The surface this nanobody covers is mostly helical, bordered by loops and strand residues, and belongs to an antibiotic biosynthesis monooxygenase from Bacillales.

Target sequence: MIIVHANLQIKPDQEEAFLREVKAVIEATRKEEGNLSYELKKSVDQEHHYTMIELWKDMEAAQSHNTSEHFASFVNQARSLLAAPMELNLYKAERIQL

Starting nanobody: QVQLQESGGGSVQAGGSLRLSCVASGSITKIRFMDWYRQAPGKQRELVAGISSDGDIAYGDFVKGRFTISRDNAKNTVYLQMDSLKPEDTAVYYCAAFVLTPLGLYGYYWGHGTQVTVSS

Here is the predicted structure of the unmutated complex.
Amino acid sequence: MIIVHANLQIKPDQEEAFLREVKAVIEATRKEEGNLSYELKKSVDQEHHYTMIELWKDMEAAQSHNTSEHFASFVNQARSLLAAPMELNLYKAERIQL
Amino acid sequence: QVQLQESGGGSVQAGGSLRLSCVASGSITKIRFMDWYRQAPGKQRELVAGISSDGDIAYGDFVKGRFTISRDNAKNTVYLQMDSLKPEDTAVYYCAAFVLTPLGLYGYYWGHGTQVTVSS
Repeated sequence: MIIVHANLQIKPDQEEAFLREVKAVIEATRKEEGNLSYELKKSVDQEHHYTMIELWKDMEAAQSHNTSEHFASFVNQARSLLAAPMELNLYKAERIQL
Repeated sequence: QVQLQESGGGSVQAGGSLRLSCVASGSITKIRFMDWYRQAPGKQRELVAGISSDGDIAYGDFVKGRFTISRDNAKNTVYLQMDSLKPEDTAVYYCAAFVLTPLGLYGYYWGHGTQVTVSS
């Protein structure tokens, strides 16, 4: 299983535009075969900070998303809305059964 | 593993011109797009210009035809021709790129920046 954290710092005056732009990539991503979860989370104590928390079946699924047109389109549209560079962190993980 | 190096910054009088260059090097399979951003002291970083591998170009609204972005794919290099420079163009200019590496993943990479100073 691959976990991805995409950290996004949004310009204060661009947050509404960002939330409109991100909706399309969320909807398209959740339709991808290897997507197990795709959730945008807002920080409660850092204003205008968001993390996309992603779960992928395997590296091939994560690579397919990362190279997809809907992700590239989102990155292209969002890069003028950011106050800092986007940060992508990938982890190999296994779910611990409880 | 991927490095971006800016050059061509400096000081110029208002109305003058500068040409910035940025070279991408290291473990590069493909560059999807390369961008110029700028940041003045106490200001947020803002997009100046961007160019995609397909040749699509975007400019920040403040550019108003004064700047021209271009690329040399053979050298993994992007250029910013800046004409009719104004004091408000004074900033650090950063190169950024969305790069596919041999790991089969795109990452976003930034240079260290080059200072542009426009005096009255």

All structures here are modelled, and every verdict on binding comes from a computed assessment of the interface, not a measurement. Numbering is sequential along each chain rather than by an antibody scheme. Substitutions are always in the binder, and each round is compared with the baseline, the best design so far.

Round 1. What do A58K, T101G and L105F do to the starting design?

Result: Predicted affinity rises, and all three enter the baseline. In CDR3, F105 keeps the leucine's contacts with target Q63, N66 and L90, and its larger ring also reaches M59 and A62. In CDR2, K58 extends to target N76 and R79, where alanine had no lasting contact. Position 101 has no steady partner either way. Both new patches plausibly contribute, but neither is tested alone.

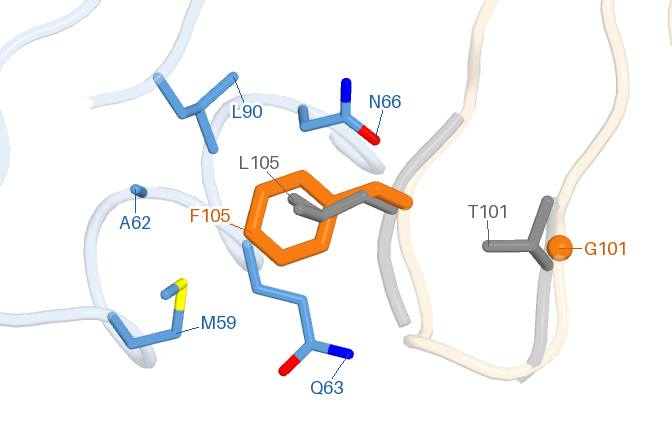
L105F and T101G, with old side chains in gray, new in orange, and target M59, A62, Q63, N66 and L90 in blue. Dashes in these pictures mark polar contacts in a single prediction; the text goes by what most predictions agree on, which may be fewer bonds.

Round 2. How does the design fare with R32K and Y108W?

Result: The pair is expected to help and is carried forward. Y108 in CDR3 rested only on target V75, whereas tryptophan also covers A78, R79, L82, P85 and M86. In CDR1, position 32 gives up its salt bridge to target E69 and most of its contact with A72. Broader nonpolar coverage probably outweighs these losses and some lost packing elsewhere.

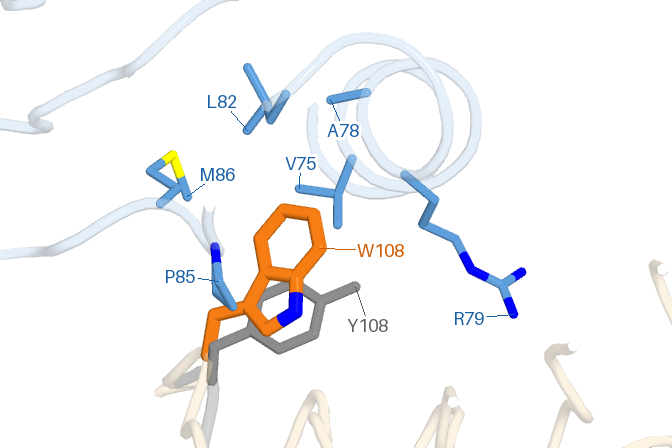
Y108W with target V75, A78, R79, L82, P85 and M86.

Round 3. What follows from F33Y and D35I, both in CDR1?

Result: Predicted affinity falls sharply, so the baseline stands. I35 touches target R79 but cannot replace aspartate's salt bridge. Y33 gains a hydrogen bond to the target A72 backbone while leaving R79. A looser hold on that arginine is a likely cause.

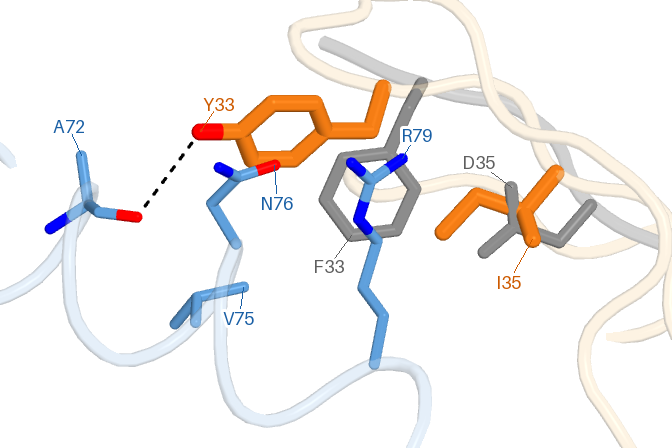
F33Y and D35I with target A72, V75, N76 and R79.

Round 4. What is the effect of F98W and G107T in CDR3?

Result: Predicted affinity rises, and both join the baseline. F98 met only target V75; the larger tryptophan adds F71 and M86, apparently filling this hydrophobic patch better, although binder W108 loses target A78 and L82. Position 107 makes no steady contact before or after, but an effect on loop shape is possible.

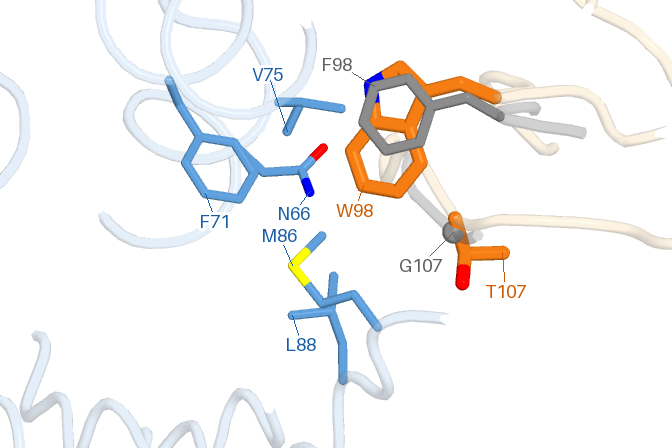
F98W and G107T with target N66, F71, V75, M86 and L88.

Round 5. What happens with S53D and I57T in CDR2?

Result: Predicted affinity is about level, and neither is kept. Old and new residues alike lack a steady target partner.

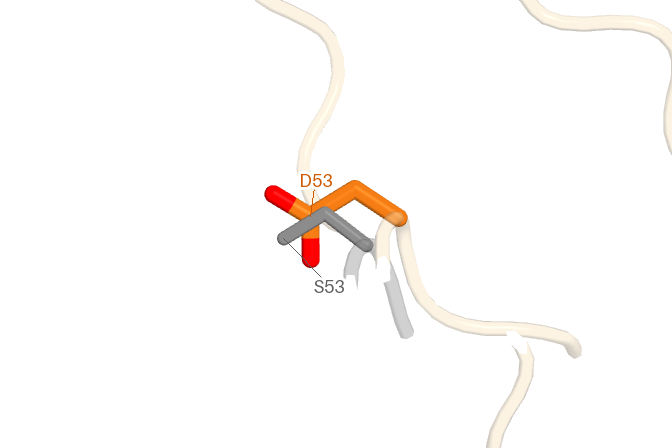
S53D, with no target residue near enough to draw.

Round 6. How do L103V and Y106T in CDR3 compare with the baseline?

Result: They are expected to hurt badly and are dropped. Position 103 retains its backbone hydrogen bond to target Q63. T106 keeps the backbone bond to target N66 and adds another hydrogen bond there, but loses the ring's packing against T67. Binder Y37, F105 and W108 also lose contacts, suggesting that the tyrosine helps seat the wider interface.

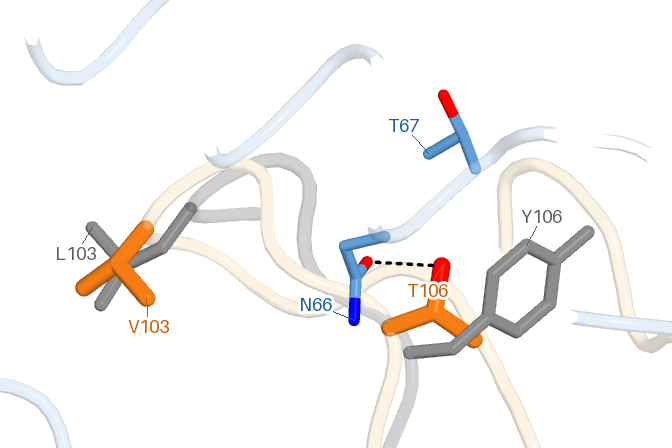
Y106T and L103V with target N66 and T67.

Round 7. What comes of combining F33Y, D56Y and K58N?

Result: Predicted affinity falls, leaving the baseline in place. Y33 preserves the phenylalanine's packing and bonds to the target A72 backbone. In CDR2, however, the shorter N58 only grazes target N76, and Y56 finds no steady partner. Binder D35, Y37 and L47 lose contacts at target R79 and S80. No single substitution can be blamed.

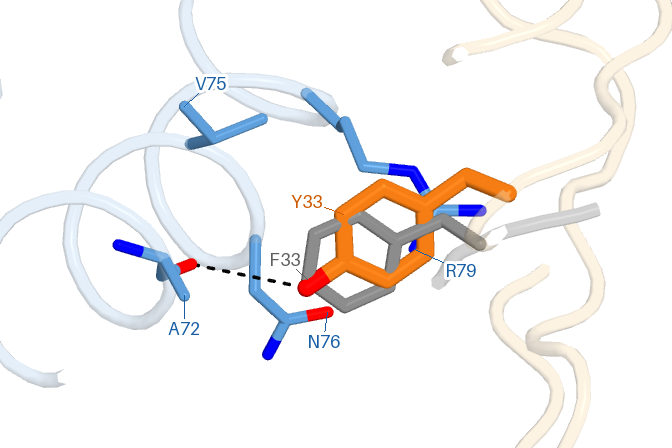
F33Y with target A72, V75, N76 and R79.

Round 8. Where do T29R and L103S leave the design?

Result: Little change in binding is expected, and the baseline stays. Position 29 in CDR1 remains out of steady contact. Position 103 bonds to target Q63 through its backbone, which serine supplies just as leucine does.

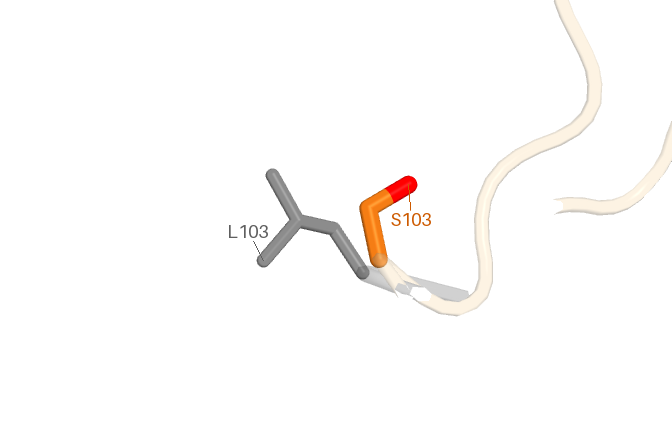
L103S, with no target residue within drawing range.

Round 9. What do F33D, F105I and Y106V do together?

Result: Predicted affinity falls steeply, and the set is rejected. D33 forms a salt bridge with target R79 but surrenders the ring's packing on V75, N76 and R79. I105 no longer reaches target M59 or A62, and V106 loses target T67. The new charge pair seems a poor exchange for so much aromatic surface.

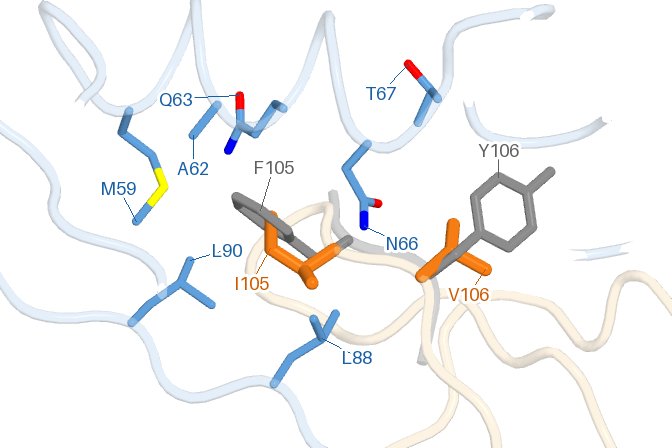
F105I and Y106V with target M59, A62, Q63, N66, T67, L88 and L90.

Round 10. How does the baseline respond to G50P, L103F and F105N?

Result: This combination is expected to hurt greatly and is discarded. Small, polar N105 retains only target N66, losing M59, A62, Q63 and L90. F103 offers the same backbone bond as before. P50 in CDR2, like glycine, just brushes target R79, though its rigidity could disturb the backbone. The missing ring at 105 is the most visible explanation.

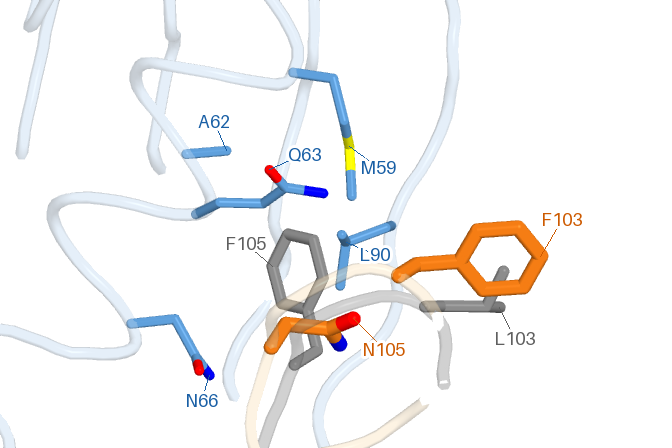
F105N and L103F with target M59, A62, Q63, N66 and L90.

Round 11. What about K30S in CDR1 with S52D in CDR2?

Result: Predicted affinity holds roughly steady, and neither is adopted. These positions have no persistent target contact in either form. Binder D35 loses packing against target R79, but their salt bridge survives.

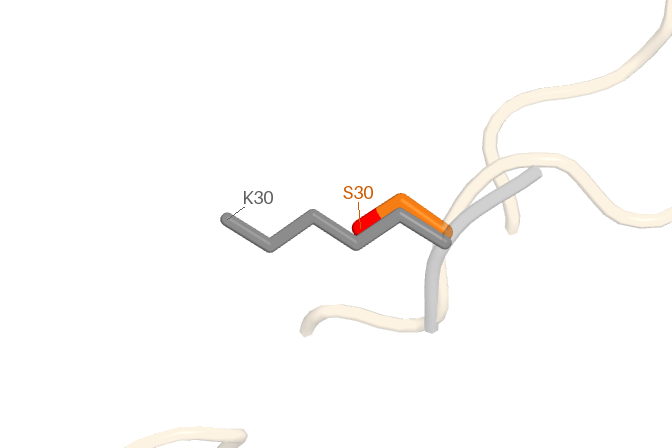
K30S, with no target residue close enough to show.

Round 12. What is the outcome of W98Q and Y106F?

Result: Predicted affinity falls, so both are set aside. Q98 abandons the tryptophan's contacts with target F71, V75 and M86, and binder W108 also loses hold of the latter two. F106 reproduces the tyrosine's contacts with target N66 and T67, which points to position 98 as the likelier cause.

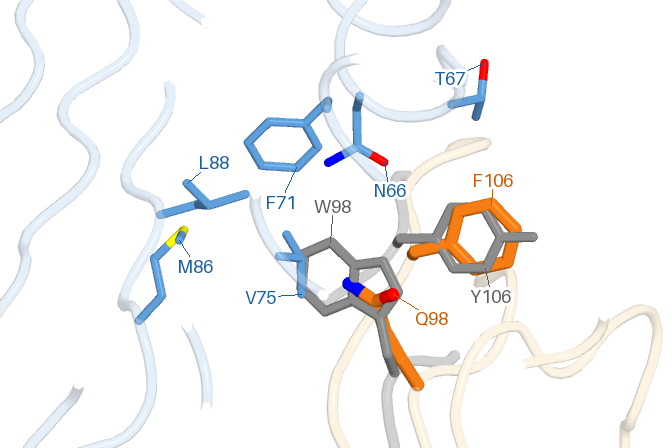
Y106F and W98Q with target N66, T67, F71, V75, M86 and L88.

Round 13. How do K32H, D35N and L103V fare?

Result: They are expected to hurt, and the baseline is retained. Neutral N35 hydrogen-bonds to target R79 in place of the salt bridge, probably a weaker pairing. H32 loses a marginal contact with target A72, while V103 keeps its backbone bond. Binder L47 and W98 also shed some packing.

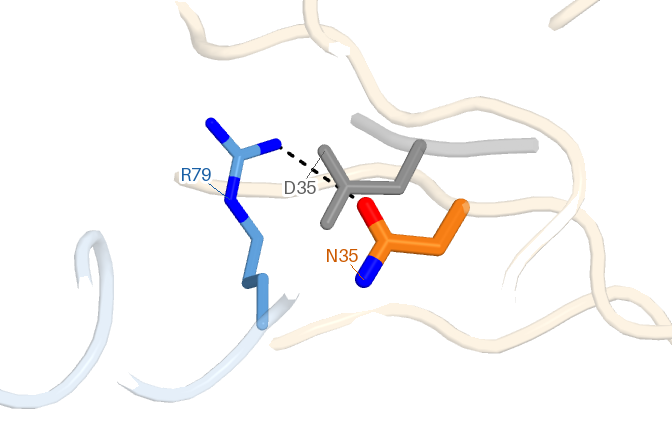
D35N with target R79.

Round 14. What do I51V and Y106G bring?

Result: Predicted affinity falls, and neither is carried forward. Position 51 in CDR2 only skims target R79 with either side chain. G106 preserves the backbone bond to target N66 but has nothing to lay against T67, and binder W98 loses target M86. Lost packing and a more flexible loop may both matter.

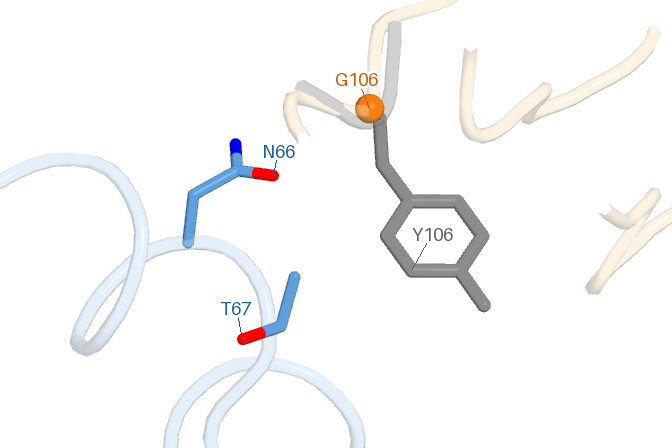
Y106G with target N66 and T67.

Round 15. What happens when T29R and K30S are paired?

Result: The expected effect on binding is negligible, and the baseline remains. The positive charge moves one place along CDR1, between positions that do not steadily engage the target.

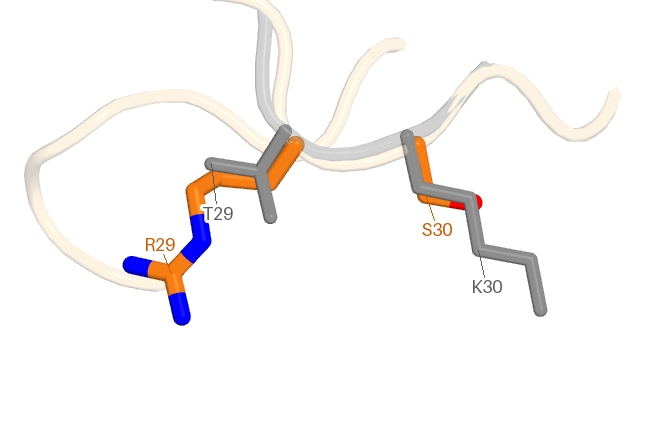
T29R and K30S, with no target residue near enough to appear.

Round 16. What follows from F33Y, W98P and G104D?

Result: Predicted affinity falls a long way, and none is kept. P98 loses all of the tryptophan's hydrophobic contacts, and Y33 leaves target V75. D104 presses against target Q63 and T67, which glycine only brushed, while binder Y106 shifts from target N66 and T67 to F71 and V75. CDR3 appears to settle into a less favorable arrangement.

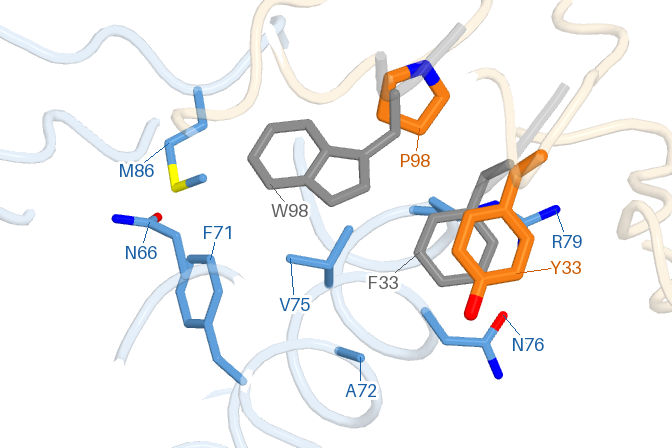
F33Y and W98P with target N66, F71, A72, V75, N76, R79 and M86.

The best design overall comes from round 4. It carries R32K, A58K, F98W, T101G, L105F, G107T and Y108W, its interface is confidently modelled, and its predicted affinity is far above that of the start.

Final sequence: QVQLQESGGGSVQAGGSLRLSCVASGSITKIKFMDWYRQAPGKQRELVAGISSDGDIKYGDFVKGRFTISRDNAKNTVYLQMDSLKPEDTAVYYCAAWVLGPLGFYTWYWGHGTQVTVSS

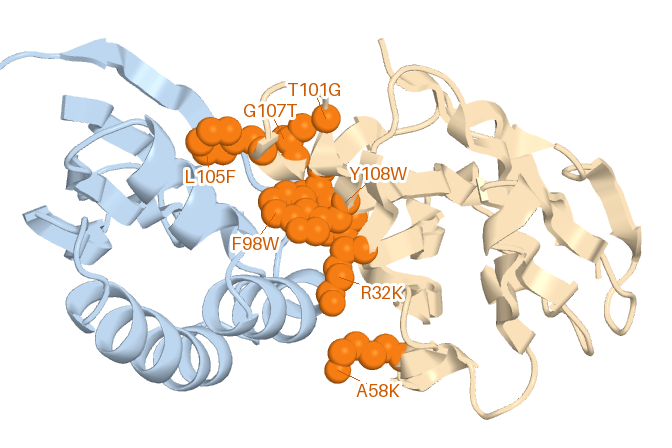
The final complex, with the target pale blue, the binder pale orange and side chains that differ from the start as orange spheres.

For this target, the predictions favor large aromatic side chains in CDR3: W98 against target F71, V75 and M86; F105 against target M59, A62, Q63, N66 and L90; and W108 across target V75, R79 and M86. They also favor a ring at 106 to cover target T67, since every variant with a smaller residue there fares worse despite keeping the backbone bond.

Around target R79, the preferred binder residues are a negatively charged D35 and an aromatic F33, with K58 reaching target N76 nearby. Framework Y37, L47 and W110 add contacts with the target's R79 backbone, S80 and P85, respectively. Binder position 103 works through its backbone and accepts serine, while 29, 30, 52, 53 and 57 tolerate the substitutions tried.

The predictions argue against shrinking the interface aromatics, neutralizing D35, or trading broad packing for an isolated polar bond. Variants containing F33Y or a new proline also fare worse, though always alongside other substitutions that could explain the loss.